The target is a protein from Oceanobacillus with a PH domain resembling that of the sublancin immunity protein SunI, and the sequence used here may be just one domain of it. The site combines its C-terminal helix and tail with a neighboring strand and the short helix leading into that strand.

Target sequence: MFDVKVIKEEDKIVIKWQLQKIKIPISEIMDVTNDESYAGEDKTANRIGYPYGTTDRIHIKTIKSNYIIYTSIGSVKEKILAFIENQH

The binder is an antibody Fv, numbered sequentially along each chain.

Starting design: VH: QVQLVQSGAEVKKPGASVKVSCKASGYTFIDYNIHWVRQAPGQGLEWMGRINPEDGETKYAPRLQDRVTMTRDTSTSTVYMELSSLRSEDTAVYYCARLADGLEDGPFIFAYWGQGTTVTVSS VL: DVVMTQSPLSLPVTLGQPASISCKSSQSVSPNLIHNTLNWFQQRPGQSPRRLIYKISNRASGVPDRFSGSGSGTDFTLKISRVEAEDVGVYYCMQRLRGLYTFGQGTRLEIK

Here is the predicted structure of the unmutated complex.
């Protein structure tokens, strides 16, 4: 089963998995965490990726919606932070 | 593990340019921005800018943006910082730096630093 | 433009005594945790800077619990509960605001 892919399109982080695609405006991101929060307890979060056997649960808090990204690709969290870093 | 190795010391005259290199190893180069921070003798730290090595996008400190250029070579995992129109006040130790592995030590804190490159600008 | 002002600039301390370093920012640290953060660094003599505190009050990995950070708005404090010989060095606060990083002038901590 293929893992998620993360790219930047203009001012958005785009996360793709199978037929799912999520676009998150970078300016709306409030916080990014991994396994240290109640990410699994955030029942309202939009989920992408396969939740079992993956090593990371990346929780993205935004002013509109929250997201949980399940992935075993360790660089996904670092790419997200790099894309946020590049935003004005 | 993560290692940032910089080019050697430079001595320049006012009006010249300097180009300092920073070779990264021990991690996936394109996944992390590289920042440059300088420190004049006996003075504090000054952030100069950063580059995203994946696409080459840069952001510079406003006071330096007219004189600083950052580039990268993904084939050698190397970032370059070029400072033009050098002045005596540009005499400093120049560091490249990378942020922490962000989510366990928090985002946007410098964790890995190069050894520093001394640039001396004198007549 | 962010201006970070530290006080004192020089801090002689007796071993085992507490130390307190102030940092004031010209721009408030807002509740936006990812786009506006306040951090502290330590630079020992002859070394590159070392991370100390992130997001106002969180100790970075490997930082002893005698270090603590606090504050809100524009006023922030780094405290060392009992100064040890290895704490000699220069301490910087730094604000990241909308992708720009601004350091304070530094506070030089010395043993009396």
């Amino acid at each position: 089963m293929f893992d998620v892919k993360v790219i930047k399109e203009e001012d958005k982080i785009v996360i793709k998995w199978q037929l799912q695609k999520i676009k998150i405006p970078i300016s709306e991101i409030m916080d990014v965490t991994n396994d240290e929060s109640y990410a699994g307890e955030d029942k309202t979060a939009n989920r992408i990726g396969y939740p079992y056997g993956t090593t990371d649960r990346i929780h993205i808090k935004t002013i509109k919606s929250n997201y949980i990204i399940y992935t075993s690709i360790g660089s996904v969290k670092e790419k997200i932070l790099a894309f946020i870093e590049n935003q004005h | 593990q993560v290692q940032l190795v910089q080019s050697g010391a430079e001595v320049k005259k006012p009006g010249a340019s300097v180009k300092v290199s920073c070779k990264a190893s021990g991690y996936t180069f394109i996944d992390y921005n590289i920042h440059w921070v300088r420190q004049a003798p006996g003075q504090g730290l000054e952030w100069m800018g950063r580059i995203n090595p994946e696409d080459g996008e840069t952001k510079y400190a406003p006071r330096l943006q007219d004189r600083v250029t950052m580039t990268r070579d993904t084939s050698t995992s190397t970032v370059y910082m070029e400072l033009s129109s050098l002045r005596s006040e540009d005499t400093a130790v120049y560091y490249c730096a990378r942020l922490a592995d962000g989510l366990e030590d928090g985002p946007f804190i410098f964790a890995y630093w190069g050894q520093g490159t001394t640039v001396t600008v004198s007549s | 433009d962010v201006v970070m002002t530290q006080s004192p600039l020089s801090l002689p301390v007796t071993l085992g005594q507490p130390a307190s370093i102030s940092c004031k920012s010209s721009q408030s640290v807002s509740p936006n945790l990812i786009h506006n953060t306040l951090n502290w660094f330590q630079q020992r003599p002859g070394q590159s800077p070392r991370r100390l505190i992130y997001k106002i009050s969180n100790r970075a990995s490997g930082v002893p619990d005698r270090f603590s950070g606090s504050g809100s708005g524009t006023d922030f404090t780094l405290k060392i509960s009992r100064v040890e010989a290895e704490d000699v060095g220069v301490y910087y606060c730094m604000q990241r605001l909308r992708g720009l990083y601004t350091f304070g002038q530094g506070t030089r901590l010395e043993i009396k």

All structures and binding effects described here are computed, and none has been checked by experiment. Each mutant is made from the best design so far and compared with it.

The first mutant combines heavy-chain Arg50 to Lys, heavy-chain Leu103 to Gly and light-chain Arg96 to Lys. Arg50 hydrogen-bonds to target Asn86, Leu103 lies against target Val32, Thr33, Asn34, Lys77 and Leu81, and Arg96 grazes target Ile84 and Glu85. Predicted affinity is about the same, so the starting design stays. Both lysines reach target Glu85, Gly103 gives up the leucine's packing, and heavy-chain Gly102 gains a backbone hydrogen bond to target Lys77. Gains and losses may cancel.

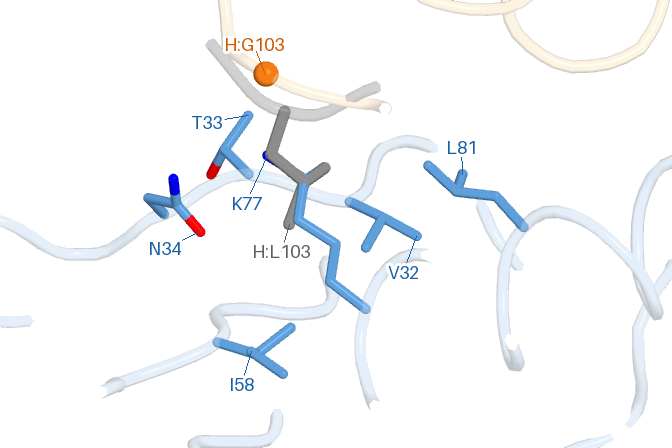
Heavy-chain Leu103 to Gly near target Val32, Thr33, Asn34, Lys77 and Leu81, with the old side chain gray, the new residue orange and the target blue. Here and below, any dashes link polar atoms that lie close in one sampled model; only those that persist from model to model count as bonds in the text.

Light-chain His35 to Phe changes a residue that hydrogen-bonds to the backbone of target Ile29. Predicted affinity falls, and the histidine stays. The mutant cannot be placed reliably on the target. Phenylalanine offers a ring without histidine's nitrogens, so the missing hydrogen bond is a likely cause.

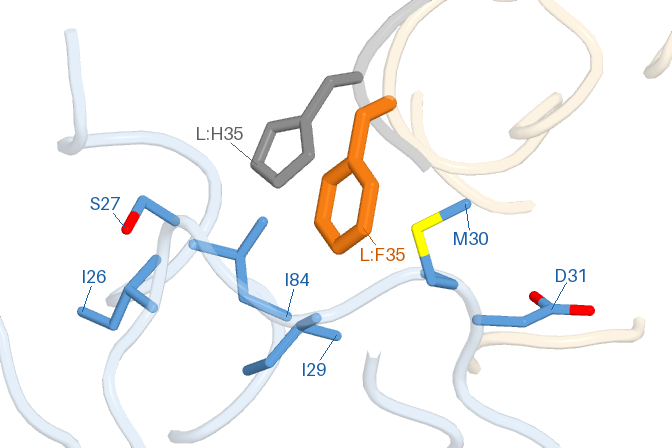
Light-chain His35 to Phe, overlaid on the earlier design's pose, near target Ile26, Ser27 and Ile29.

In the same loop, light-chain Asn32 to Gly removes a side chain at a position that only brushes target Ile29 and Met30. Predicted affinity holds steady, and the replacement is not kept. The glycine still grazes Met30, and the asparagine probably has little to lose.

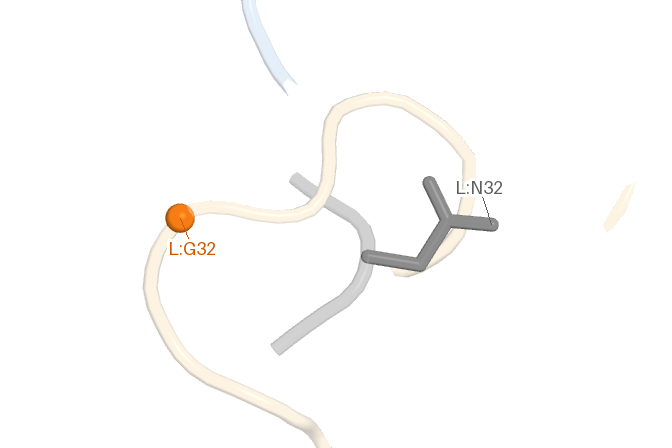
Light-chain Asn32 to Gly, with the old binder overlaid on the new pose and no target residue close enough to draw.

Heavy-chain Glu57 to Asp shortens an acidic side chain in faint contact with target Lys8 and Asn86. Predicted affinity rises, making this the best design so far. Asp57 hydrogen-bonds to target His88, suggesting that the shorter reach suits the tail. Elsewhere, heavy-chain Asp101 no longer sits close to target Glu78, which may ease repulsion between the two negative charges.

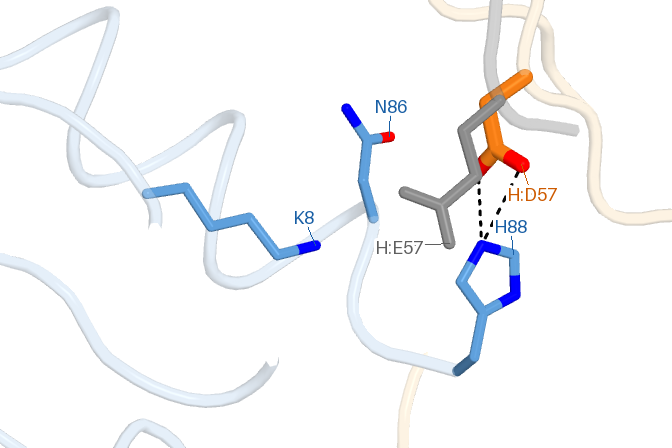
Heavy-chain Glu57 to Asp with target Lys8, Asn86 and His88.

With Asp57 in place, light-chain His35 to Phe comes up again. Here the histidine hydrogen-bonds to the backbones of target Ile26 and Ile29 and rests against Ile26. Predicted affinity falls sharply, and the mutant is set aside. Again no dependable binding arrangement emerges. Both results suggest that this stretch of target backbone needs a polar partner.

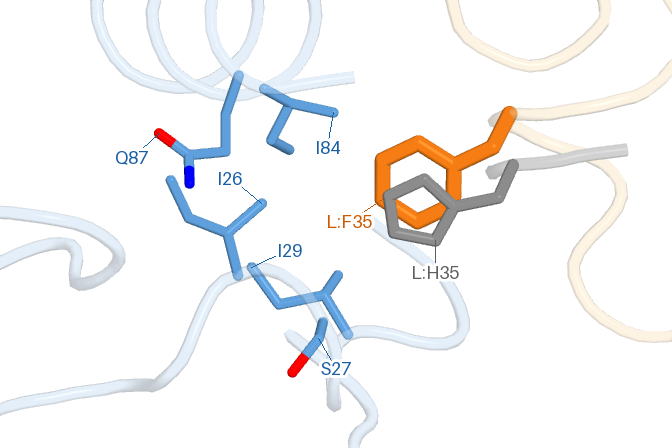
Light-chain His35 to Phe among target Ile26, Ser27, Ile29, Ile84 and Gln87.

The next mutant joins heavy-chain Pro107 to Tyr with light-chain Asn32 to Gly and Leu33 to Asn. Pro107 touches target Leu81, Asn32 has no consistent partner, and Leu33 leans on target Asp31. Predicted affinity rises, and all three replacements carry forward. Tyr107 keeps the Leu81 contact and adds a hydrogen bond to Asp31, while Asn33 settles against target Met30 and Gly32 skims it. Heavy-chain Leu103 loses much of its packing. Offering the acidic Asp31 a hydrogen bond in place of a leucine may help, but no single replacement can take the credit.

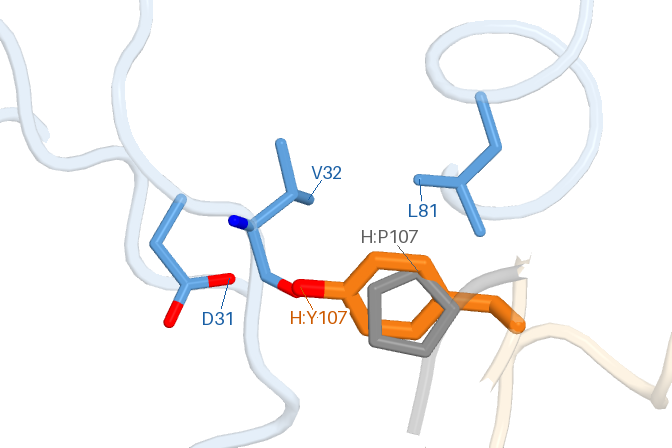
Heavy-chain Pro107 to Tyr beside target Asp31, Val32 and Leu81.

Heavy-chain Phe108 to Asn puts a small amide in place of a ring that covers target Leu81, Ile84 and Glu85. The result is a large fall in predicted affinity, so Phe108 remains. Asn108 makes no lasting contact with the target. It is probably too short and too polar for the hydrophobic patch on this face of the helix.

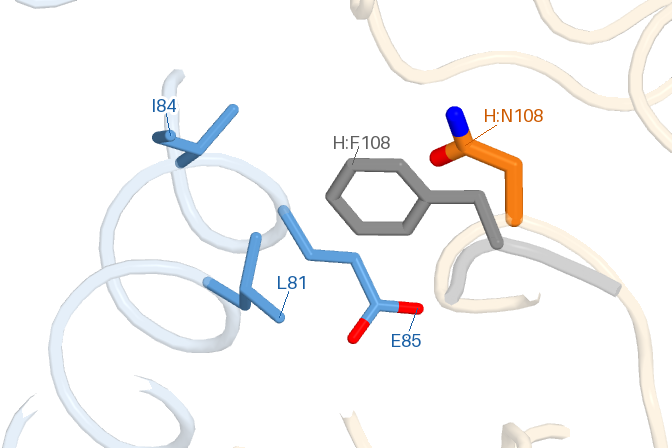
Heavy-chain Phe108 to Asn opposite target Leu81, Ile84 and Glu85.

Light-chain Gly32 to Thr adds a side chain where the glycine just reaches target Met30. There is little change in predicted affinity, and the glycine stays. Thr32 meets target Asp31 and light-chain Ile34 picks up target Val32, while heavy-chain Arg50 and Lys59 lose contacts near the target's tail. With Asn, Gly and Thr faring alike, this position seems tolerant.

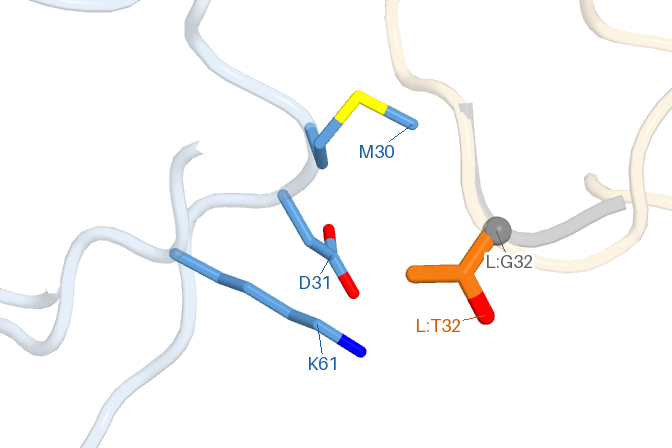
Light-chain Gly32 to Thr near target Met30, Asp31 and Lys61.

Heavy-chain Leu103 to Tyr enlarges a residue that now rests only on target Asn34. Predicted affinity stays level, and the leucine is retained. The tyrosine merely grazes target Lys77 and Glu78, so its ring apparently finds little surface to cover.

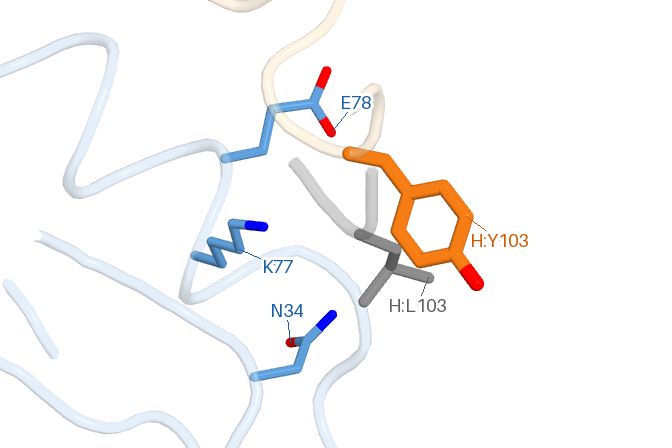
Heavy-chain Leu103 to Tyr with target Asn34, Lys77 and Glu78.

Next door, heavy-chain Gly102 to Tyr changes a residue whose backbone hydrogen-bonds to target Lys77 and Glu78. Predicted affinity rises, and this mutant becomes the best design so far. Tyr102 trades those bonds for packing along target Glu78, Leu81 and Ala82. Alanine's small side chain plausibly leaves room for the ring to bury nonpolar helix surface. Other contacts shift too: heavy-chain Thr58 gains a backbone hydrogen bond to target His88, while heavy-chain Tyr32, Asn33 and Arg50 lose some packing.

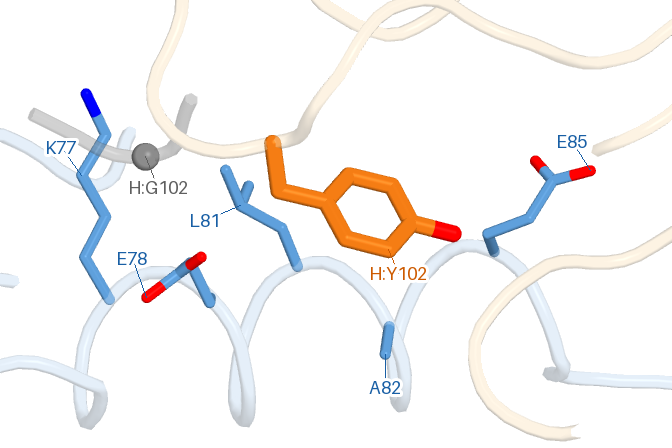
Heavy-chain Gly102 to Tyr alongside target Lys77, Glu78, Leu81, Ala82 and Glu85.

Another mutant combines heavy-chain Asn52 to Leu, heavy-chain Phe108 to Gln and light-chain Tyr101 to Leu. Asn52 touches target Asn86, Phe108 covers its patch on the helix, and Tyr101 hydrogen-bonds to target Glu85. Predicted affinity falls, and none is kept. Leu52 contacts target Phe83 and Asn86, and heavy-chain Asp31 gains a salt bridge to target Lys79, but neither Gln108 nor Leu101 holds a steady contact. Losing the two aromatic residues probably outweighs the gains, though their shares cannot be separated.

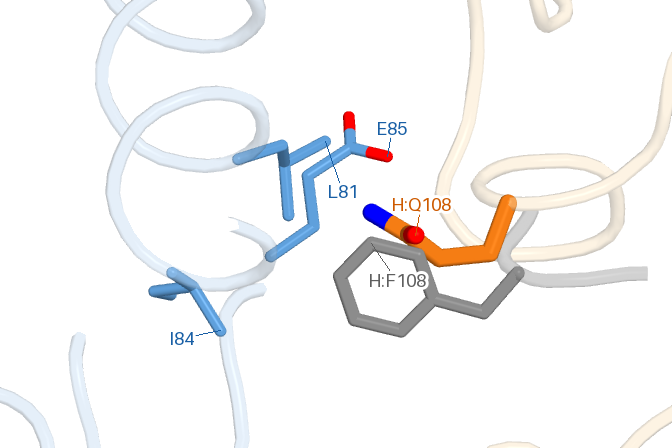
Heavy-chain Phe108 to Gln facing target Leu81, Ile84 and Glu85.

Heavy-chain Tyr102 to Gln, Tyr107 to Asn and Phe108 to Tyr together alter three rings that meet on target Leu81. Predicted affinity falls steeply, leaving the best design so far unchanged. The mutant's placement is too uncertain to read new contacts from it. Two rings become amides and the third gains a hydroxyl, which likely makes the loop too polar for this surface, although no one replacement can be blamed.

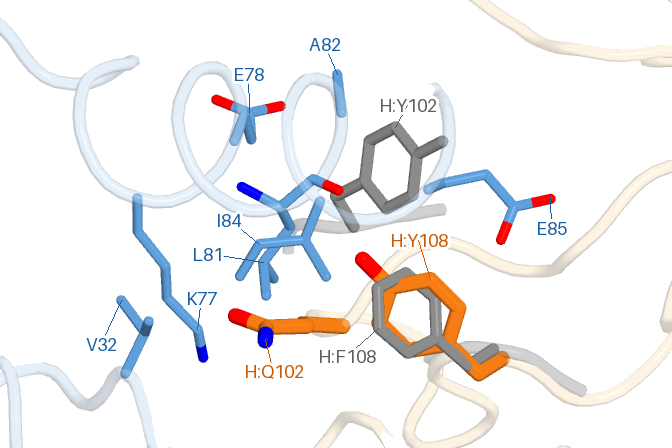
Heavy-chain Tyr102 to Gln and Phe108 to Tyr, overlaid on the earlier design's pose, near target Glu78, Leu81, Ala82, Ile84 and Glu85.

Heavy-chain Leu103 to Arg brings a positive charge to a position now lying against target Glu78. Predicted affinity hardly moves, so the leucine stays. Arg103 forms a salt bridge with Glu78, and light-chain Lys55 forms one with target Asp31, but light-chain Arg96 and Tyr101 lose their bonds to target Glu85. The trade may be even, and surface salt bridges often add little because water competes for the charges.

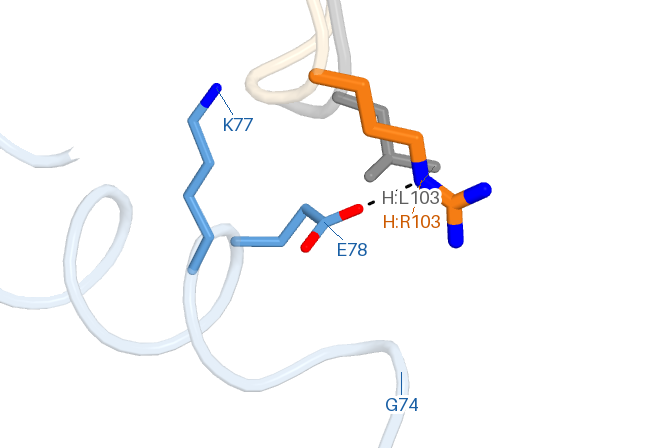
Heavy-chain Leu103 to Arg near target Gly74, Lys77 and Glu78.

Heavy-chain Arg50 to Thr comes together with light-chain Ile34 to Asp and Arg96 to Lys. Arg50 hydrogen-bonds to the backbone of target Asn86, Ile34 both packs against target Met30 and pairs with its backbone, and Arg96 makes a salt bridge with target Glu85. Predicted affinity falls a long way, and the mutant is dropped. No trustworthy complex emerges. Asp34 is a plausible culprit, since it removes a hydrophobic contact and adds negative charge near target Asp31, but losing either arginine could also matter.

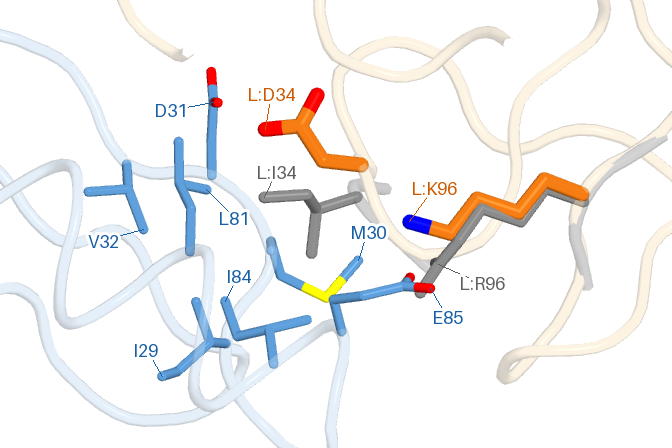
Light-chain Ile34 to Asp and Arg96 to Lys, overlaid on the earlier design's pose, near target Met30, Asp31, Ile84 and Glu85.

Heavy-chain Tyr107 to Met exchanges a ring resting on target Leu81 for a flexible hydrophobic side chain. Predicted affinity is essentially unchanged, and the tyrosine stays. Met107 covers Leu81 too, suggesting that a ring is optional here. Target Glu85 gains a hydrogen bond from heavy-chain Tyr102 while losing its bonds to light-chain Arg96 and Tyr101.

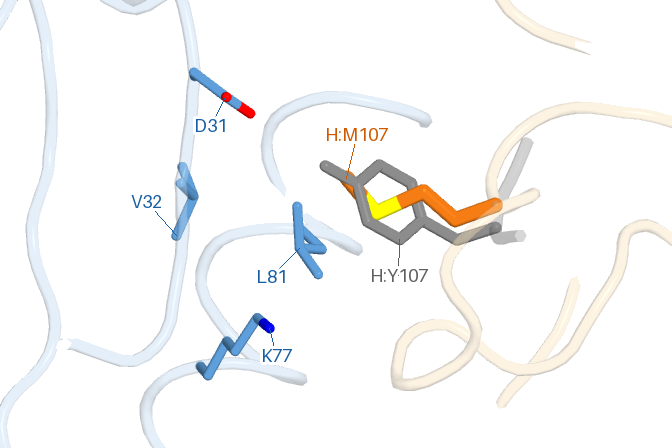
Heavy-chain Tyr107 to Met with target Asp31, Val32, Lys77 and Leu81.

The best design of the series differs from the start by heavy-chain Glu57 to Asp, Gly102 to Tyr and Pro107 to Tyr, plus light-chain Asn32 to Gly and Leu33 to Asn. Its predicted affinity is far higher than the starting design's, and its interface is modeled with confidence.

Final design: VH: QVQLVQSGAEVKKPGASVKVSCKASGYTFIDYNIHWVRQAPGQGLEWMGRINPEDGDTKYAPRLQDRVTMTRDTSTSTVYMELSSLRSEDTAVYYCARLADYLEDGYFIFAYWGQGTTVTVSS VL: DVVMTQSPLSLPVTLGQPASISCKSSQSVSPGNIHNTLNWFQQRPGQSPRRLIYKISNRASGVPDRFSGSGSGTDFTLKISRVEAEDVGVYYCMQRLRGLYTFGQGTRLEIK

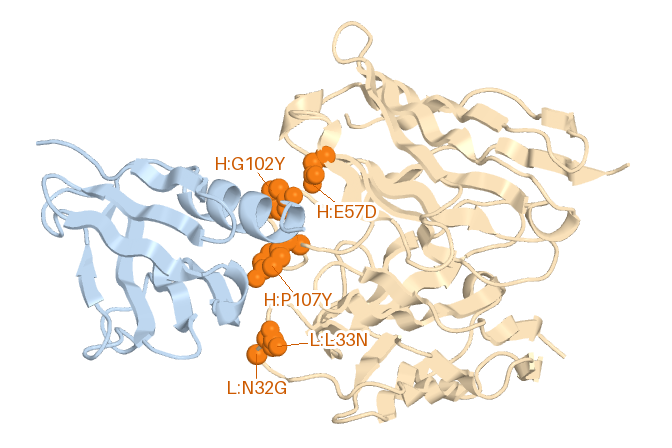
The whole final complex, with the target pale blue, the binder pale orange and side chains that differ from the start as orange spheres.

For this target, the predictions favor hydrophobic cover over helix residues Leu81, Ala82 and Ile84. That means Phe at heavy-chain 108, a ring such as Tyr at heavy-chain 102, and Tyr or Met at heavy-chain 107. Around that core they favor polar partners: heavy-chain His35 and light-chain Arg96 and Tyr101 for target Glu85, heavy-chain Asn33 and Arg50 for target Asn86, and a short acid at heavy-chain 57 for target His88. Along the strand, the favored design keeps light-chain His35 bonded to the target backbone and light-chain Ile34 against target Met30.

Heavy-chain 103 and light-chain 32 appear permissive, and the partners of target Glu85 can rearrange at little predicted cost. The predictions argue against amides at heavy-chain 108, against making the ring cluster around target Leu81 polar, and against removing the hydrogen bonds of light-chain 35. Less certainly, they also disfavor an acid at light-chain 34.